Client: The target is a GDP/GTP exchange factor Sec2 N-terminal domain-containing protein from an unclassified Monosporascus, possibly just one domain of it.

Target sequence: MPAPLCEGDFHTNVTGTIPSQLRAWRRSLTTSADPTNGEGESHGNNNRKRKKPDDTASSSGTQDSPARSANDPEVEADELIKELHEIVKNQAKENKALKETIENLRRDLEAARRDKASAEAELQYQTTKVANASRACMAASDALDIVMGLREP

Starting minibinder: GAAEQIRRLNAALLRIHQNMSRSISEAQARADSRLRRFAAMGPAGREKIRRVKRIALDFIDQQESEWEEIVRRYRRIYRRLRRKEERELAQ

In silico complex, binder last:
């Protein structure tokens, strides 16, 4: 993690590398060597039937190769899905600090905006109050000058 | 002040970046291990390969969406903090 040299380097390095990593993985998945007539992408069409109550009942002649229960495409997919969900759960746990930081900073910015608005309103109120008092003092001074004969009406 | 808040925000984004990059690499390793095993089965493994690829692509889509959201939130707050910092320095 390089020192924070300038913000442009930080933003470029950090915001762009995850998309690049994902793009490279996606590319490897789509270009890895399936000689494609392109058409064989079926979703396990056999998946509609109800599952047997337990899969320990073996079909005859099919011994449980090491992938017997794990050979079932649904079992393999369920296991991978569970693994990926755990990875996402751990990500959310590890990312909690940023989410809290973001929310705290958002709250701080809103509070500062409210405090600024309140201070501006108070300043305007006090400015008006001083202007009113000054105007009253000037009127009183003018009236006194007239009474004392220092100024004509 | 705003400069410290920016440092905290950047540190948090970097931490998320490191965590997500590590998680993506781990997920890729798990998927690639299955793909390699199923490729060794020859034609019998082709449907399993297709299913693993689909699951991996779905995970990739999820990670892209999550990262885009994180970056969008980061940029919004960063811009506000930069404006606040500029006002503080002008005082």
């Amino acid at each position: 993690m390089p020192a924070p040299l300038c913000e442009g380097d930080f933003h470029t390095n950090v915001t762009g590398t995850i998309p690049s990593q994902l793009r490279a993985w996606r590319r490897s998945l789509t270009t890895s060597a399936d000689p494609t007539n392109g058409e064989g992408e079926s979703h396990g069409n056999n998946n509609r039937k109800r599952k047997k109550p337990d899969d320990t009942a073996s079909s005859s002649g099919t011994q449980d190769s090491p992938a017997r229960s794990a050979n079932d495409p649904e079992v393999e997919a369920d296991e991978l899905i569970k693994e990926l969900h755990e990875i996402v759960k751990n990500q959310a746990k590890e990312n909690k600090a940023l989410k809290e930081t973001i929310e705290n900073l958002r709250r701080d910015l809103e509070a500062a905006r409210r405090d600024k608005a309140s201070a501006e309103a108070e300043l305007q109120y006090q400015t008006t109050k001083v202007a009113n008092a000054s105007r009253a003092c000037m009127a009183a001074s003018d009236a006194l000058d007239i009474v004392m004969g220092l100024r004509e009406p | 002040g705003a400069a410290e808040q920016i440092r905290r925000l950047n540190a948090a984004l970097l931490r998320i970046h490191q965590n997500m990059s590590r998680s993506i690499s781990e997920a890729q390793a798990r998927a690639d291990s299955r793909l390699r095993r199923f490729a060794a089965m020859g034609p019998a493994g082709r449907e399993k390969i297709r299913r693993v690829k689909r699951i991996a692509l779905d995970f990739i889509d999820q990670q892209e969406s999550e990262w885009e959201e994180i970056v969008r939130r980061y940029r919004r707050i960063y811009r506000r903090l930069r404006r606040k910092e500029e006002r503080e320095l002008a005082q």

Consultant: Every structure and binding effect here is computed from a model of the interface, and none is measured.

Client: The first round changes the binder's Leu9 to Val, Glu26 to Asp and Arg54 to Tyr. Leu9 touches target Leu105, Glu26 touches target Ile87, and Arg54 has no steady partner. Does this favour binding or disfavour it?

Consultant: Neither, the predictions suggest. The shorter Val9 and Asp26 keep the same partners, and Tyr54 finds none. The starting design remains the parent.

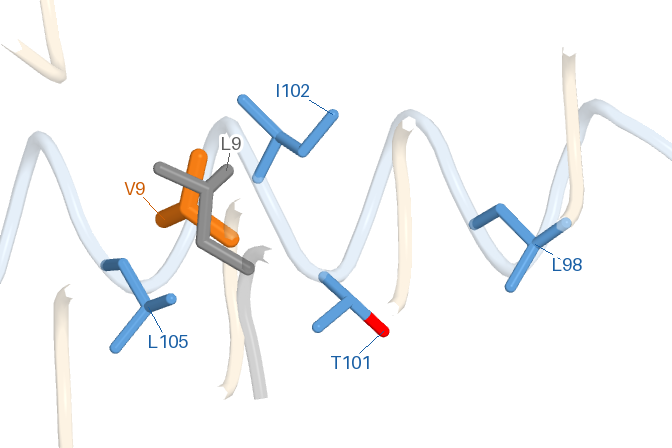
Leu9 to Val near target Leu98, Thr101, Ile102 and Leu105, with the old side chain gray, the new orange and target residues blue. Only one of the repeated predictions is pictured each time, with dashes for its possible hydrogen bonds; some don't hold up in repeat predictions, and the text doesn't count them.

Client: Arg51 rests against target Ala77. Changing it to Glu would impair recognition. True?

Consultant: Not true; predicted recognition stays steady. The binder shifts, putting Glu51 against target Leu105, and the change is not kept.

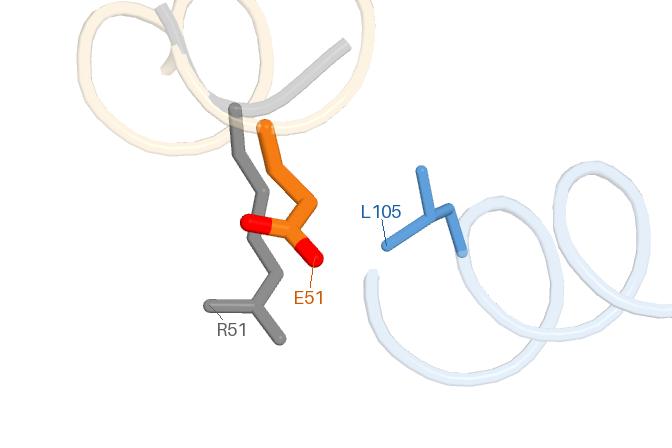
Arg51 to Glu near target Leu105, with the old binder overlaid on the new pose.

Client: Next come Ser23 to Ala, Arg30 to Gln and Arg34 to Ile. Ser23 touches target Gln91; both arginines form salt bridges with target Glu83, and Arg34 also with Glu76. Is affinity lost or gained?

Consultant: Neither is predicted, so the parent stays. The binder repositions: Gln30 meets target Lys99, and Ile34 meets target Ile102 and Arg106. New contacts may offset the lost bridges.

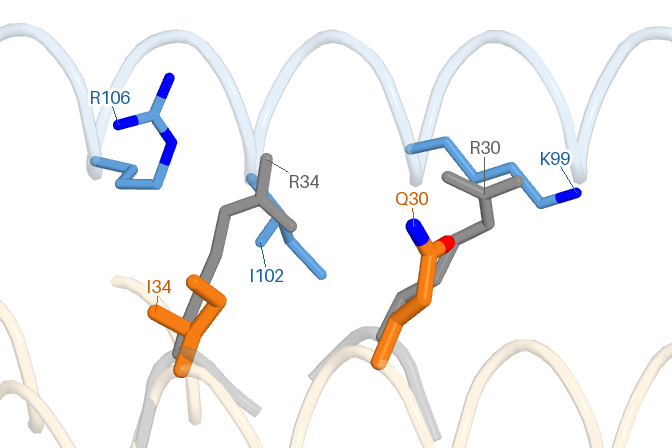
Arg34 to Ile and Arg30 to Gln near target Lys99, Ile102 and Arg106, with the old binder overlaid.

Client: Do Phe38 to Lys, Glu64 to Trp and Tyr78 to Leu do anything to binding? On the target, Phe38 touches Glu76, Glu64 touches Leu22 and pairs with Arg26, and Tyr78 grazes Glu7.

Consultant: Yes, they greatly weaken predicted binding and are dropped. The model cannot place the binder reliably. Trading a salt bridge for a bulky ring at 64 could contribute, but no change is isolated.

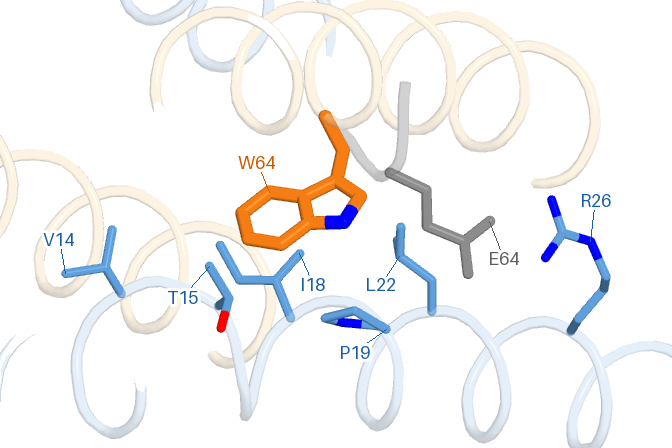
Glu64 to Trp near target Val14, Thr15, Ile18, Pro19, Leu22 and Arg26.

Client: How would Leu9 to Ala, Arg30 to Glu and Arg50 to Lys alter the interaction? The old residues contact target Leu105, Glu83 and, faintly, Gly40, respectively.

Consultant: They likely wouldn't, by prediction, and the parent stands. The pose moves, leaving Ala9 and Lys50 without steady partners and Glu30 brushing target Ile102. Moving may spare Glu30 repulsion from target Glu83.

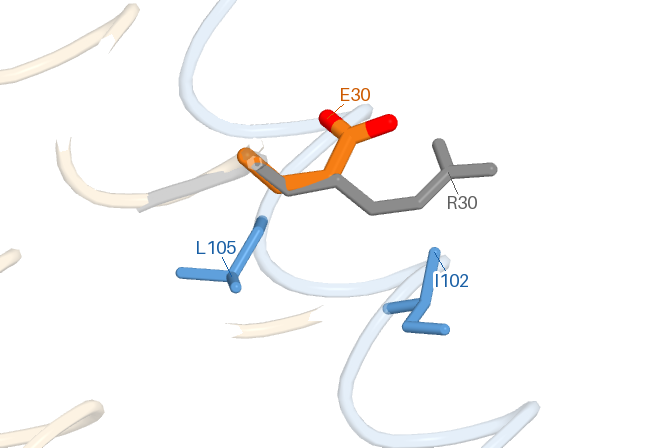
Arg30 to Glu near target Ile102 and Leu105, with the old binder overlaid.

Client: Asn10 has no lasting target contact. Tighter or looser after Asn10 to Trp?

Consultant: Neither is expected, so Asn10 stays. The ring lies against target Phe10, His11 and Val14, but the binder shifts and loses contacts with target Leu105, perhaps cancelling any benefit.

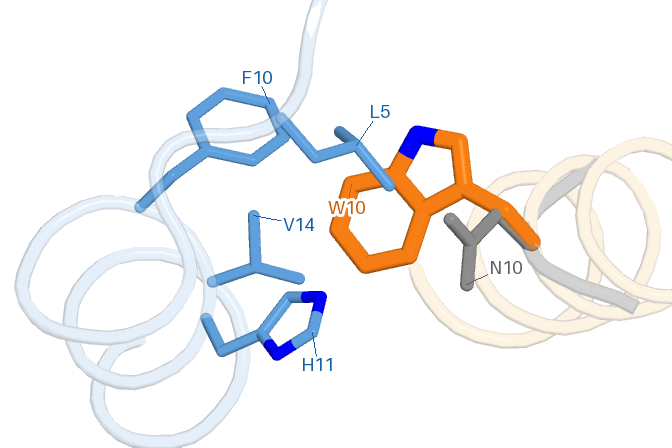
Asn10 to Trp near target Leu5, Phe10, His11 and Val14, with the old binder overlaid.

Client: Now Leu35 to Met, Gln62 to Lys and Tyr74 to Arg. Leu35 grazes target Leu29, Gln62 touches target Val88, and Tyr74 skims target His11. Favourable or unfavourable?

Consultant: Neither, it seems from the model, and none is kept. In a different pose, Met35 meets target Leu29, Lys62 pairs with target Glu94, and Arg74 meets target Phe10. That rearrangement obscures their individual effects.

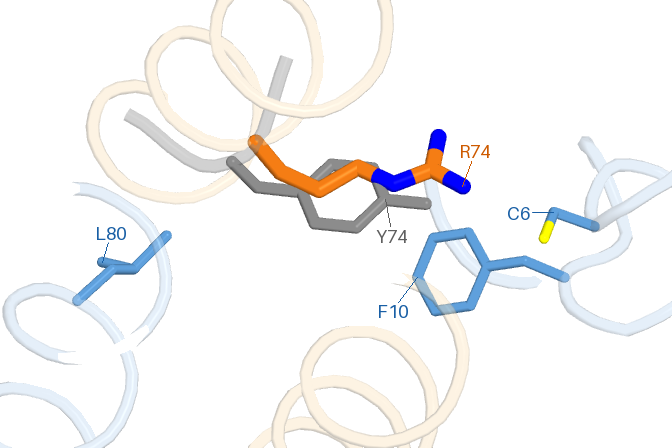
Tyr74 to Arg near target Cys6, Phe10 and Leu80, with the old binder overlaid.

Client: Arg80, on the second helix, touches target Leu109 and forms a salt bridge with target Glu110. Arg80 to Tyr would impair recognition. True?

Consultant: Not true; predicted recognition improves, making this the parent. Tyr80 gives up the bridge and keeps the Leu109 contact. A flat ring probably covers that hydrophobic side chain better than flexible arginine does.

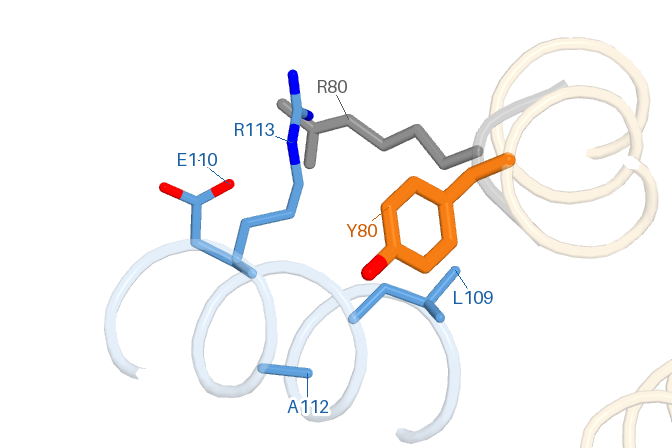
Arg80 to Tyr near target Leu109, Glu110, Ala112 and Arg113.

Client: Ala56 nestles against target Trp25 and Leu29. Does Ala56 to Gly lose or gain affinity relative to this parent?

Consultant: No gain or loss is computed, and Ala56 stays. Glycine hardly reaches either residue, so the missing methyl group seems dispensable.

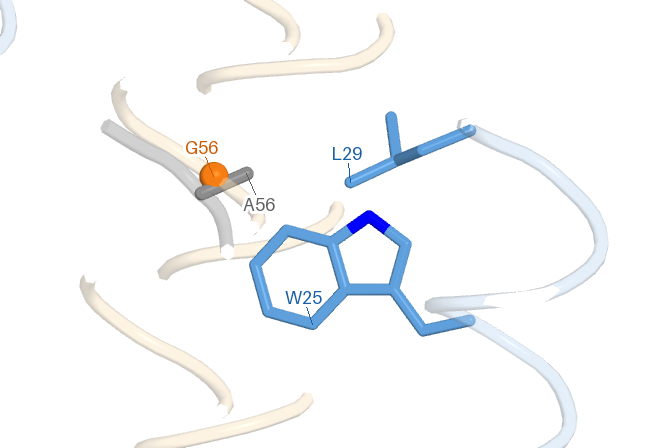
Ala56 to Gly near target Trp25 and Leu29.

Client: Arg15 lies along target Leu98. Does Arg15 to Met do anything?

Consultant: Not really; it is predicted neutral and set aside. Met15 also touches Leu98, suggesting that this contact uses the carbon chain rather than the charge.

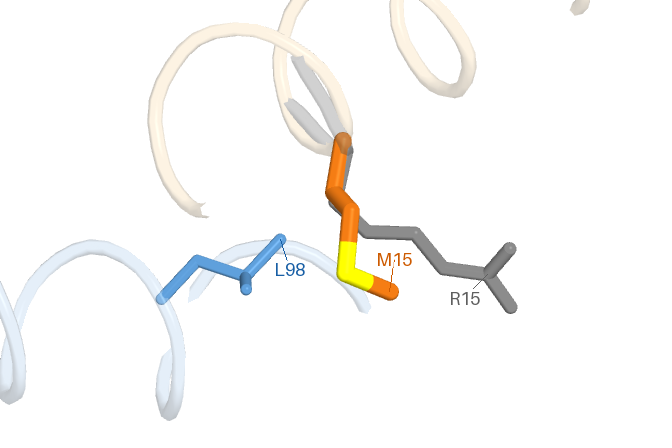
Arg15 to Met near target Leu98.

Client: How would Ile16 to Val, Arg46 to Met and Val52 to Ala affect the interaction? On the target, Ile16 touches Asn95 and Leu98, Arg46 pairs with Asp34, and Val52 touches Leu80.

Consultant: They would weaken it, the model predicts, so the parent stays. The pose shifts and none of the new residues holds a steady contact. Reduced hydrophobic packing or the lost salt bridge could be responsible.

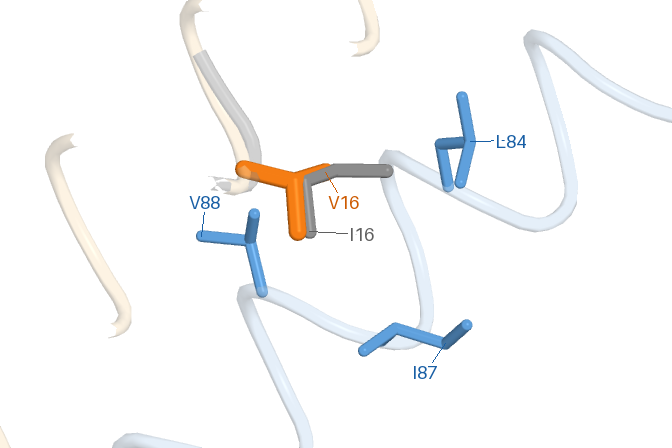
Ile16 to Val near target Leu84, Ile87 and Val88, with the old binder overlaid.

Client: Ala12, on the first helix, sits against target Ile102. Tighter or looser after Ala12 to Leu?

Consultant: Looser, by prediction, so Ala12 stays. Leu12 touches target Leu98 and Thr101 instead, while binder Leu9 loses target Leu105. The extra bulk may prop the helices apart.

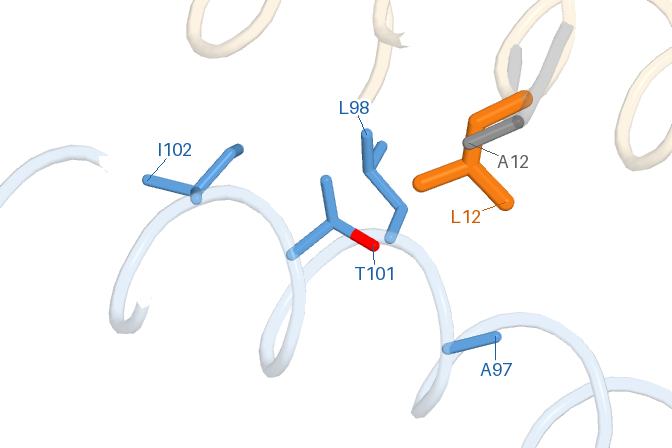
Ala12 to Leu near target Ala97, Leu98, Thr101 and Ile102.

Client: In this parent, Arg34 bridges to target Glu76, Glu79 and Glu83 and touches target Leu80. Does Arg34 to Ile alone favour binding or disfavour it?

Consultant: It disfavours predicted binding and is dropped. Ile34 touches target Glu76 and Leu80 but cannot balance the acidic patch's charge. Its earlier neutral showing came with other changes and a shifted pose, which may have hidden that cost.

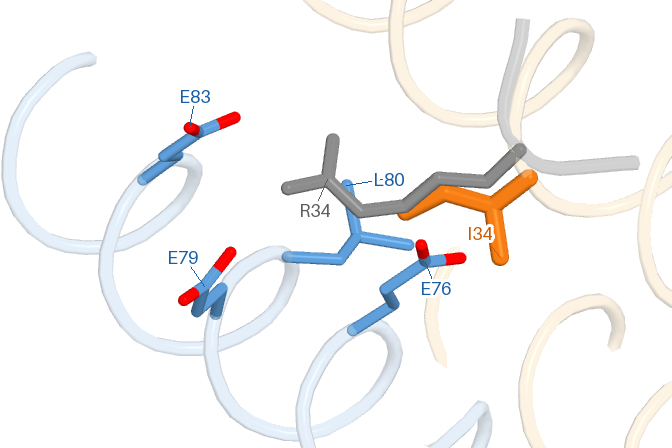
Arg34 to Ile near target Glu76, Glu79, Leu80 and Glu83.

Client: Take Ile24 to Tyr, Arg34 to Ser and Leu81 to Asp. Ile24 touches target Ile18, Gln21, Leu22 and Trp25, Arg34 has those bridges, and Leu81 has no stable partner. Recognition would suffer. True?

Consultant: Not true; modelled recognition holds steady, and the parent is unchanged. Tyr24 keeps its neighbours except Ile18, Ser34 only grazes target Leu80, and Asp81 stays unengaged. So Arg34's bridges are not always essential, though the contacts don't establish what compensates.

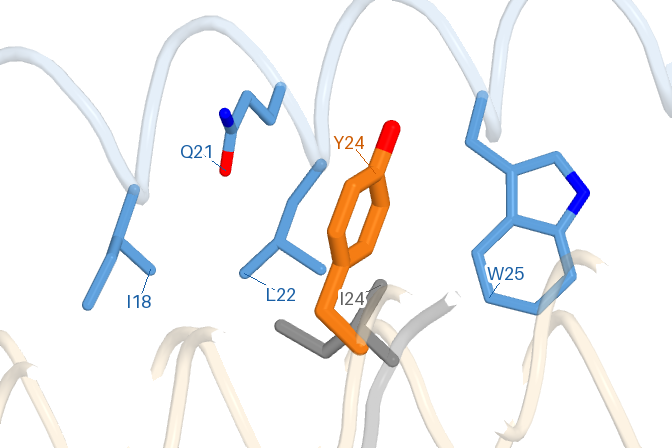
Ile24 to Tyr near target Ile18, Gln21, Leu22 and Trp25.

Client: Ile60 packs against target Leu22, Trp25 and Arg26. Is affinity lost or gained with Ile60 to Lys?

Consultant: Neither, as computed, and Ile60 stays. Lys60 still touches Leu22 and Arg26 but brings like charges together, and binder Asp61 loses its bridge to Arg26. The contacts don't explain this tolerance.

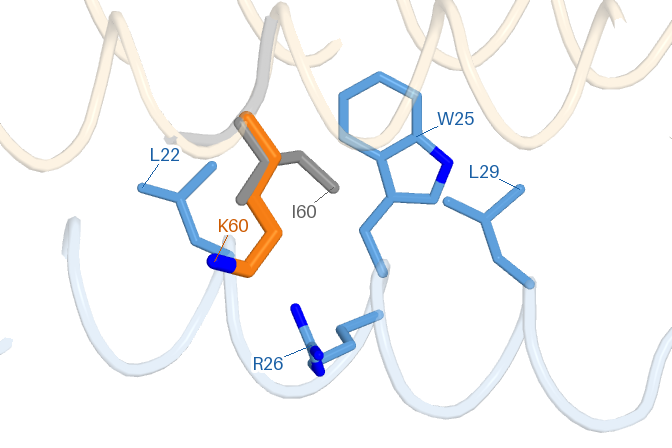
Ile60 to Lys near target Leu22, Trp25, Arg26 and Leu29.

Client: Do Asn10 to Met, Lys48 to Pro and Tyr80 to Trp do anything? In this parent, Asn10 touches target Phe10, Lys48 touches target Pro73 and hydrogen-bonds to target Asn71's backbone, and Tyr80 covers target Leu109.

Consultant: Yes, they strengthen predicted binding and are kept. Met10 meets target Phe10, Pro48 meets target Pro73, and Trp80 spans target Arg106 and Leu109. Binder Phe38 and Met41 also reach Pro73. Broader nonpolar packing plausibly helps, but no single change can take the credit.

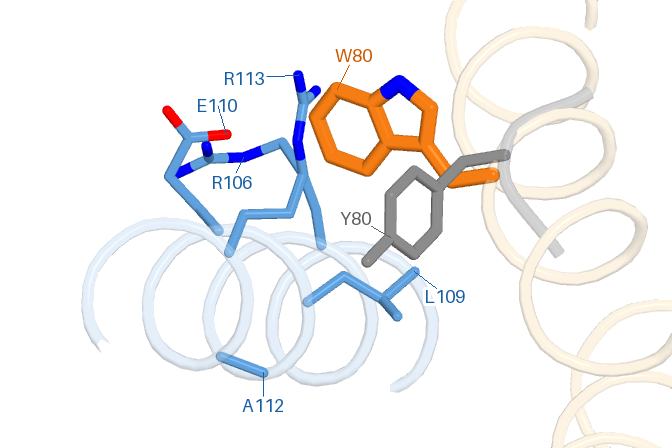
Tyr80 to Trp near target Arg106, Leu109, Glu110, Ala112 and Arg113.

Client: Which design is best overall?

Consultant: That last one, carrying Met10, Pro48 and Trp80. It is predicted to bind far better than the start, with a confidently modelled interface.

Its sequence: GAAEQIRRLMAALLRIHQNMSRSISEAQARADSRLRRFAAMGPAGREPIRRVKRIALDFIDQQESEWEEIVRRYRRIYRWLRRKEERELAQ

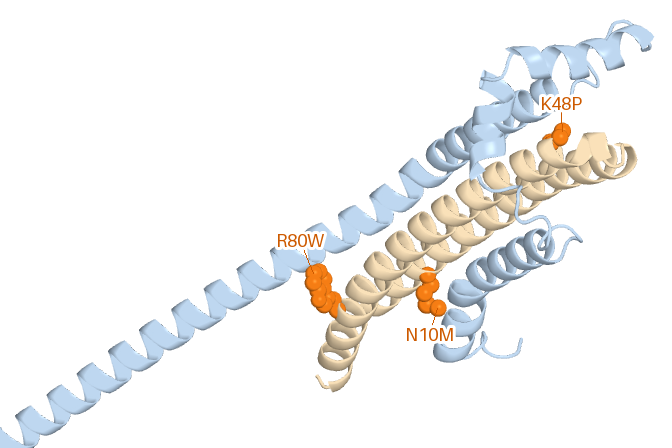
The whole final complex, with the target pale blue, the binder pale orange and side chains differing from the start as orange spheres.

Client: What does this target want from a binder?

Consultant: The predictions favour two helices with a largely hydrophobic contact face. Binder Ile24, Phe59, Ile60 and Trp67 cover the target's Val14 to Trp25 stretch, while Ile16, Val52 and Ile55 meet the target's long helix. Several were never changed, so their roles rest on contacts alone.

The clearest preferences are an aromatic ring at binder position 80, over target Leu109, and small alanine rather than leucine at 12. Met10 and Pro48 are supported only together with Trp80. Charged partners border the packing: binder Arg34 faces target Glu76 and Glu83, and binder Asp61 and Glu64 face target Arg26.

The predictions argue against bulk at 12, isoleucine alone at 34, trimming 16 and 52 while removing Arg46, and especially combining Lys38, Trp64 and Leu78.